# A minibinder against NrdH-redoxin, one substitution at a time

Let's begin with a methionine. It sat on a helix near the end of our target, an NrdH-redoxin from Bacillota, where its flexible, oily side chain formed part of a site that also took in a proline-rich loop and two strand glutamates. Facing it was a helical minibinder of 91 residues.

Here is the target, possibly one domain of the full protein: MDLKQVIFFAQKNGYETVEKLNNWNGYECYEPIMDSKKETEIGPPLLILVKGDKIRMSTPEEAFQQMDKC

And here is the starting binder: PSRAEQEAQLEANIALVREALPEFSDKQLEELRETMLSMSDAEFAVNFGLLSLLANMIAAGKDVERLKRRLRGLVRGILAEGERERAAAAQ

The two are predicted to dock like this:
Amino acid sequence: MDLKQVIFFAQKNGYETVEKLNNWNGYECYEPIMDSKKETEIGPPLLILVKGDKIRMSTPEEAFQQMDKC
Amino acid sequence: PSRAEQEAQLEANIALVREALPEFSDKQLEELRETMLSMSDAEFAVNFGLLSLLANMIAAGKDVERLKRRLRGLVRGILAEGERERAAAAQ
């Protein structure tokens, strides 16, 4: 899955863009980033997880594991 | 570490939050503490882990502005959950 597709997914979920993080558990991992001119994100820092042709938001537990292991 | 060990460290991690994110009032940080202590063991472990990692990485000077954004979101989310719980109990 290319970066433009990941950014589009982030935008559909209310974010502006993404930043690539270290891979974790076989996923390509991205931090979704809010537009600096909008309200601050509310909630746990979720990630965008990519494996093959599948893309989804992480759970809070998965975000913790990525940060802890990487 | 066990929940009891994590709870013993919670005040220290909240002090790091205060240093990193001065926009939160003392009342908000007390509400953060109370809401976290009310969580199930599973919820506490995830939230404490995220809070501790973010606050300590910020204190060490790593990716400070990015990690402050993530920590702010986490803290605001916990505070919002606590507020929803208090509002529901008042109904």

Nothing here was measured at the bench; all structures and binding effects were computational predictions. A script chose each substitution and made it on the running best, which at first was the starting design.

## p.Leu50Glu

With p.Leu50Glu, predicted binding deteriorated sharply versus the running best. Leu50, on the binder's third helix, had rested against the target's Pro45 and Phe64, and the mutant could not be placed with confidence. A carboxylate gives up favorable contact with water when buried, and those nonpolar rings presumably offered nothing in return.

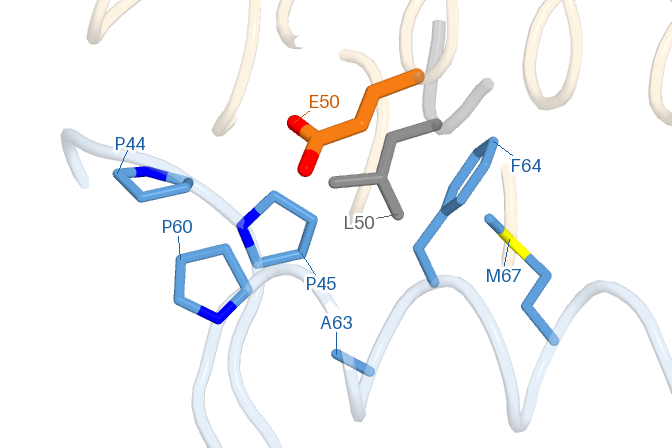
The binder's p.Leu50Glu near target Pro45 and Phe64, with the old side chain gray, the new one orange and target residues blue. Throughout, dashed lines are the polar contacts of just the one model drawn; some don't hold up in repeat predictions, and the text doesn't count them.

## p.Arg70Gln

With p.Arg70Gln, the binder was expected to bind far less tightly. From the fourth helix, Arg70 had lain against the target's Pro45 and Glu31, forming a salt bridge with the latter. No reliable arrangement emerged for the mutant. Glutamine is shorter and neutral, so it probably lacked both the reach and the charge for this job.

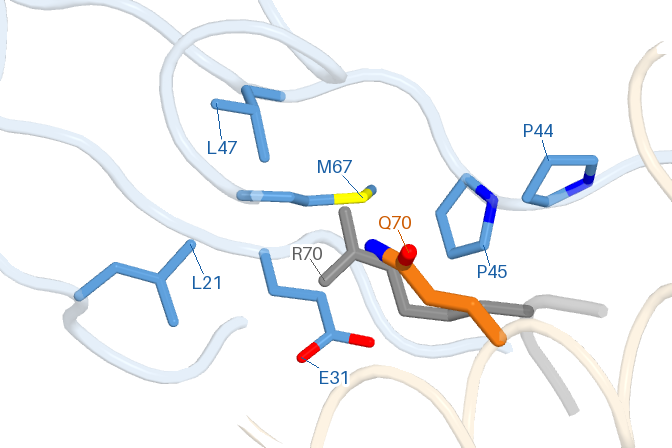
The binder's p.Arg70Gln near target Glu31 and Pro45.

## p.Arg66Gln

The binder with p.Arg66Gln was predicted to underperform the running best by a wide margin. Arg66, one turn earlier on that helix, had formed salt bridges with the target's Glu19 and Glu31, and without it the docking became uncertain. Glutamine can donate hydrogen bonds, but that apparently could not replace a positive charge beside two acids.

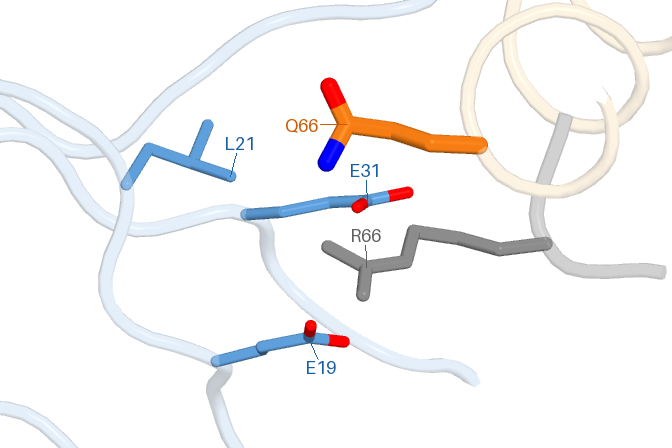
The binder's p.Arg66Gln near target Glu19, Leu21 and Glu31.

## p.Asp63Glu

The substitution p.Asp63Glu made the binder a worse partner in the predictions. Asp63 sat in a binder loop with no stable hold on the target, yet lengthening it by one carbon left the complex poorly defined. The contacts did not explain this; perhaps the loop's shape depended on the shorter acid.

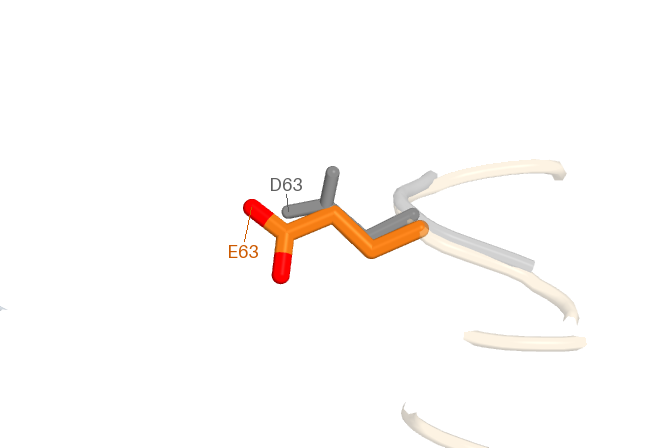
The binder's p.Asp63Glu, with no target residue near enough to draw.

## p.Arg76Ser

With p.Arg76Ser, computed binding came out weaker than for the running best. Arg76, on the fourth helix, had leaned on the target's Ile42, and the mutant found no dependable placement. Remember that arginine has a long hydrocarbon stem, which can cover a nonpolar neighbor in a way that little serine probably could not.

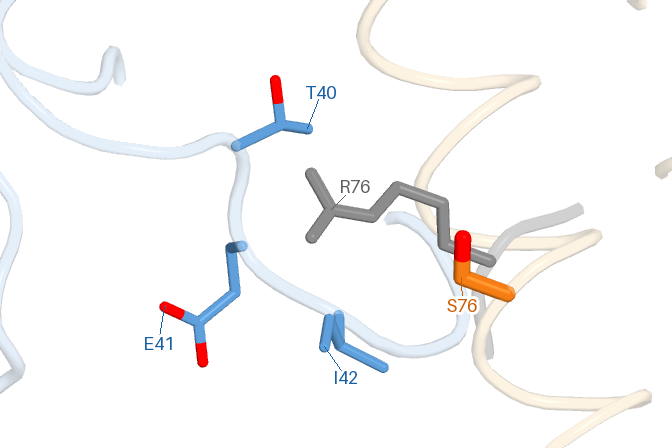
The binder's p.Arg76Ser near target Thr40, Glu41 and Ile42.

## p.Met57Lys

For p.Met57Lys, predicted affinity went up. At this position on the third helix, methionine and lysine alike only grazed the target's Met67, so the contacts offered no explanation. A positive charge may have suited the surroundings, which included the target's Asp68, although no salt bridge appeared. This mutant became the running best, and Lys57 was carried forward.

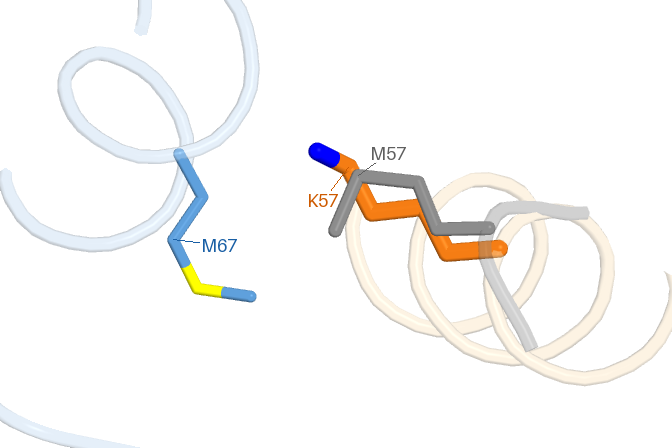
The binder's p.Met57Lys beside target Met67.

## p.Leu74Ser

With p.Leu74Ser, modelled binding fell steeply versus the running best. Leu74, on the fourth helix, had covered the target's Pro44 and Pro45 while its backbone hydrogen-bonded to that of the target's Gly43. The mutant had no trustworthy fit. Serine keeps the same backbone atoms, so the likelier problem was the missing nonpolar bulk.

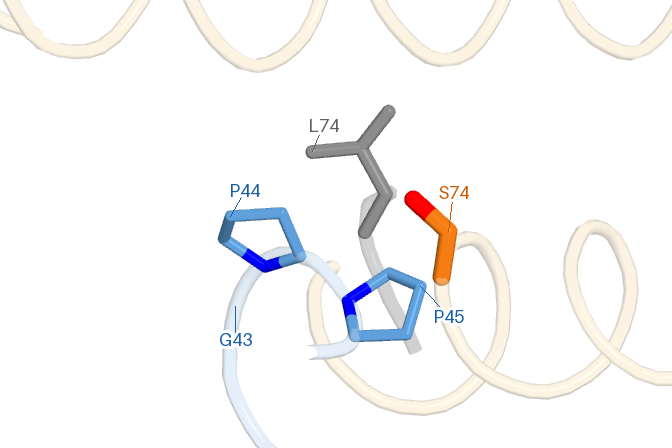
The binder's p.Leu74Ser beside target Gly43, Pro44 and Pro45.

## p.Leu74Glu

With p.Leu74Glu, the binder was expected to hold on much less tightly. Glutamate is closer in size to leucine, but it brought a charge to the place where leucine had met the target's two prolines, and the complex was again unresolved. Taken together, the serine and glutamate results suggested that this loop wanted a nonpolar partner.

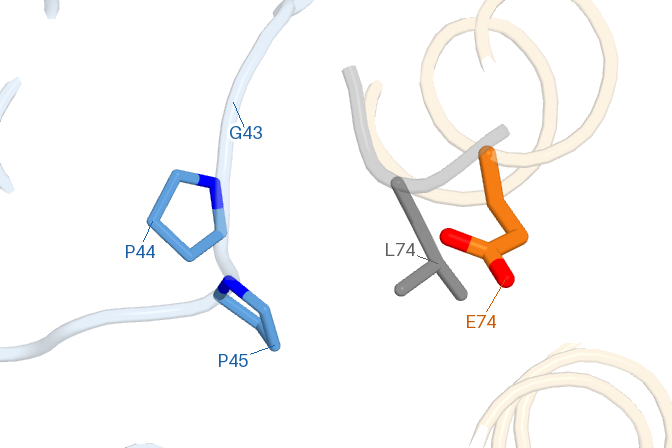
The binder's p.Leu74Glu beside target Gly43, Pro44 and Pro45.

## p.Arg66Met

The binder with p.Arg66Met fell far short of the running best in predicted binding. In that design, Arg66 both pressed against the target's Glu31 and formed a salt bridge with it. Methionine offered a long, flexible chain without the charge, and no convincing complex formed. With polar and nonpolar neutral replacements both faring badly, charge looked like the missing ingredient.

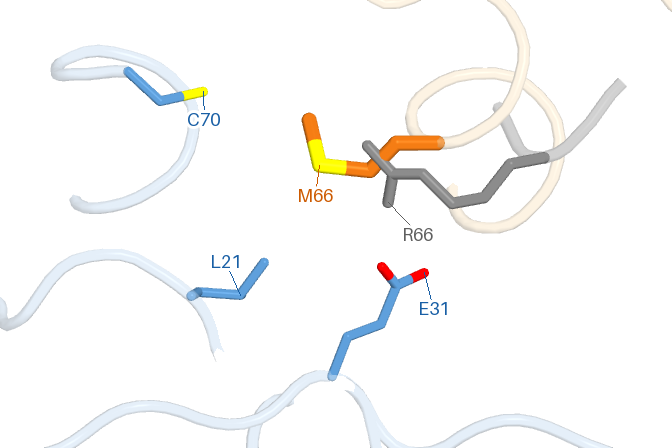
The binder's p.Arg66Met near target Leu21, Glu31 and Cys70.

## p.Leu54Thr

According to the predictions, p.Leu54Thr made the binder grip the target less well. Leu54, on the third helix, had nestled against the target's Met67, whereas threonine hardly reached it. The binder's Lys57 moved in against that methionine, but its Leu74 lost the backbone hydrogen bond to the target's Gly43. A shorter, more polar side chain may therefore have shifted how the whole binder sat.

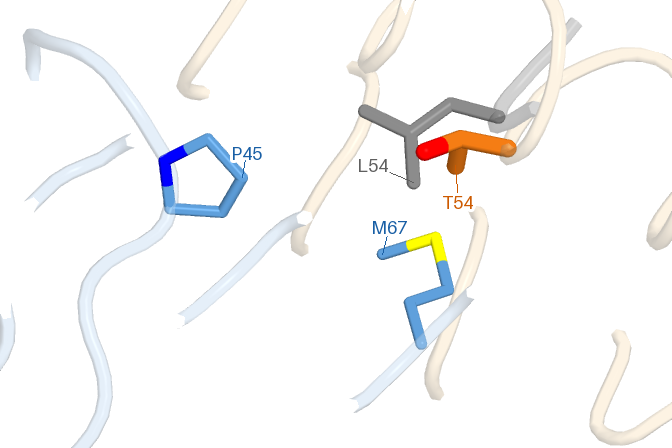
The binder's p.Leu54Thr near target Pro45 and Met67.

## p.Arg76Ile

With p.Arg76Ile, predicted binding came out weaker than for the running best. Notice that isoleucine kept arginine's contact with the target's Ile42, so covering that residue was not enough. Since serine had also lost ground here, arginine's length, its charge or its greater comfort in a helix may have mattered.

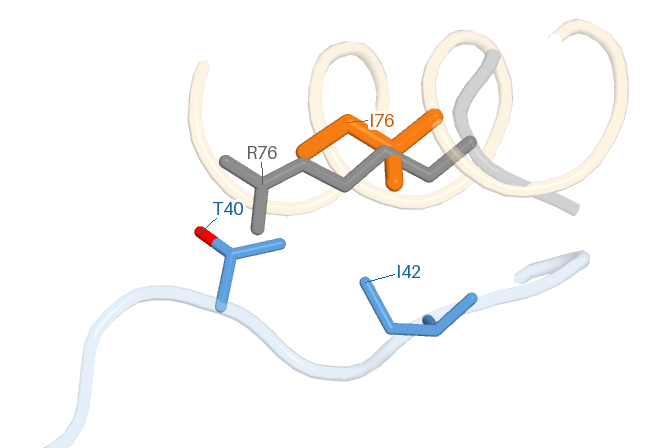
The binder's p.Arg76Ile near target Thr40 and Ile42.

## p.Gly77Ser

For p.Gly77Ser, predicted affinity dropped a long way. Gly77, on the fourth helix, had just brushed the target's Ile42 and Gly43, and with serine the binder's position became doubtful. Glycine has no side chain, which lets backbones approach closely, so even serine may have been too large for the gap.

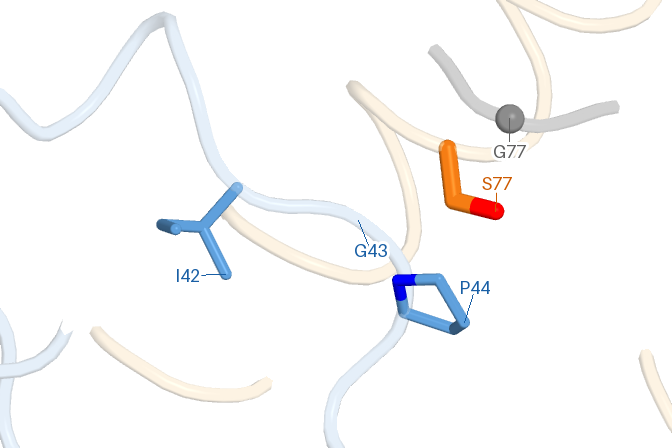
The binder's p.Gly77Ser beside target Ile42, Gly43 and Pro44.

## p.Arg72Trp

With p.Arg72Trp, computed binding deteriorated versus the running best. Arg72, also on the fourth helix, had touched the target's Thr40; tryptophan kept that contact and reached the target's Ile42 as well. The extra contact could not account for the decline. Losing a positive charge near an acidic stretch of the target was one possible cause.

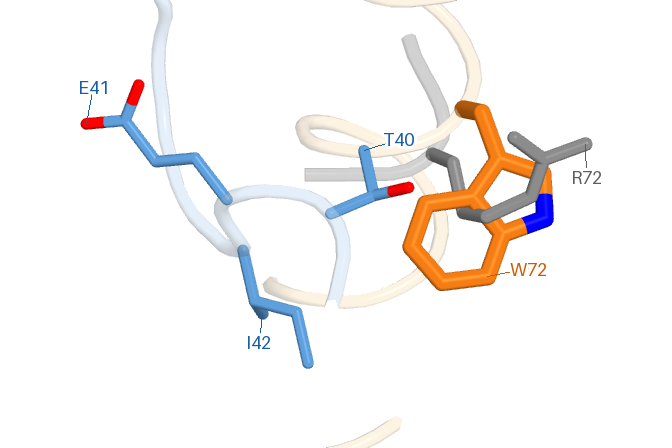
The binder's p.Arg72Trp near target Thr40, Glu41 and Ile42.

## p.Leu50Phe

With p.Leu50Phe, the binder was expected to bind far more tightly. Where leucine had met the target's Pro45 and Phe64, phenylalanine also reached Pro44, Pro60, Ala63 and Met67. The broad aromatic ring seemed to fill a nonpolar hollow between the target's loop and helix, a reading that also fitted the poor showing of glutamate here.

Other contacts shifted too. The binder's Lys57 gained a hydrogen bond to the backbone of target Met67 and settled against target Asp68, while the binder's Arg66 picked up target Leu21. Meanwhile, the binder's Val46 let go of target Pro60 and Glu61, and its Arg72 left target Thr40. This mutant became the running best, carrying both Phe50 and Lys57.

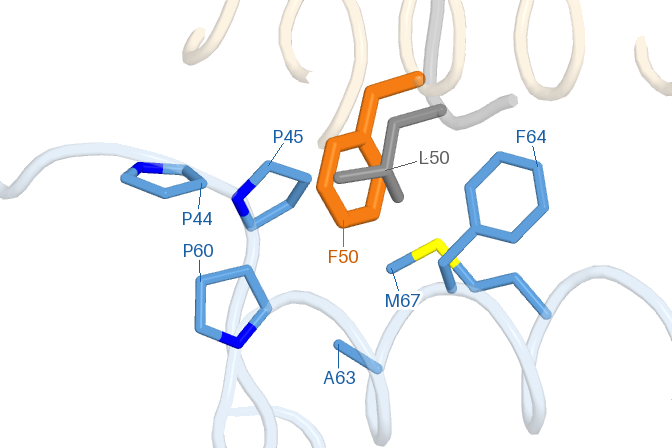
The binder's p.Leu50Phe among target Pro44, Pro45, Pro60, Ala63, Phe64 and Met67.

## p.Ala15Glu

The binder with p.Ala15Glu roughly matched the running best in predicted binding. Neither alanine nor glutamate at this spot on the first helix made lasting contact with the target, which probably explained the indifference. The substitution was not kept.

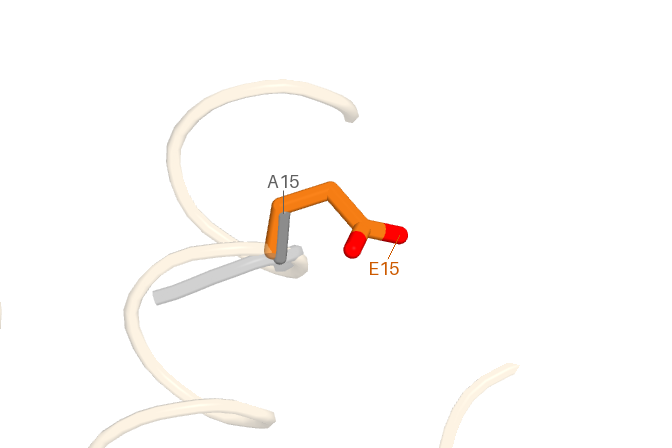
The binder's p.Ala15Glu, with no target residue within drawing distance.

## p.Ala80Leu

The substitution p.Ala80Leu made the binder behave about the same in the binding predictions. Ala80, on the fourth helix, had skimmed the target's Glu41, and leucine skimmed the target's Glu39 instead. A larger oily group apparently had little to gain beside these acids, and the running best stood.

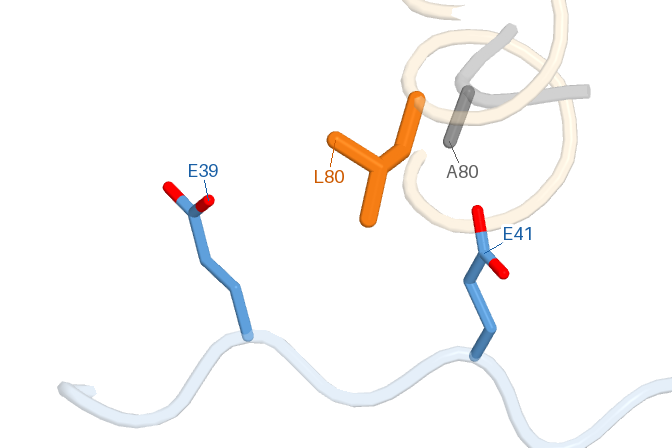
The binder's p.Ala80Leu near target Glu39 and Glu41.

## The design with p.Leu50Phe + p.Met57Lys

The overall best carried p.Leu50Phe + p.Met57Lys. It was predicted to bind far better than the starting design, with a confidently modelled interface.

Here is its sequence: PSRAEQEAQLEANIALVREALPEFSDKQLEELRETMLSMSDAEFAVNFGFLSLLANKIAAGKDVERLKRRLRGLVRGILAEGERERAAAAQ

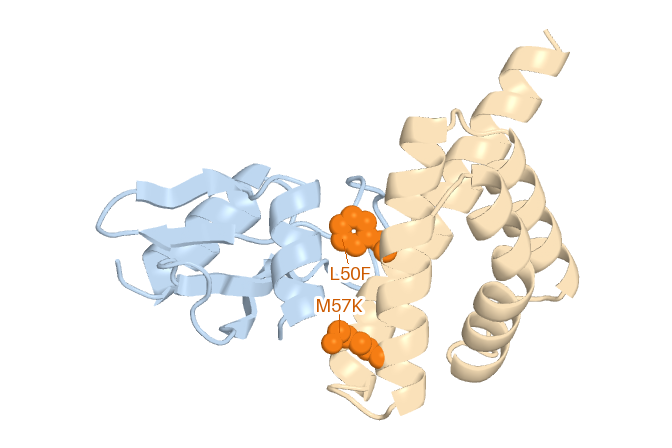
The whole final complex, with the target pale blue, the binder pale orange and the side chains of p.Leu50Phe + p.Met57Lys as orange spheres.

So what did this target want? First, the predictions favored a large nonpolar side chain at binder position 50, where phenylalanine spanned the target's proline loop and helix. Around the target's Met67, the methionine we began with, they favored leucine over threonine at binder position 54 and lysine over methionine at 57. The binder's Leu53, never varied, lay against target Phe64, Met67 and Asp68.

Second, they favored arginine at binder positions 66 and 70, facing the target's Glu31. In the final model, Arg66 formed a salt bridge there, while Arg70 rested against target Glu31, Pro45 and Met67 and hydrogen-bonded to the backbone of target Leu46. The binder's Arg69, also untested, formed salt bridges with target Glu19 and Glu31.

Third, they favored keeping the binder's Asp63, Arg72, Leu74, Gly77 and Arg76, although none was among the main contacts of the final model. What they disfavored was a charge against the target's nonpolar rings, a small polar group in place of a packing leucine, a neutral residue in place of an interface arginine, and added bulk where the binder's glycine passed the target's loop.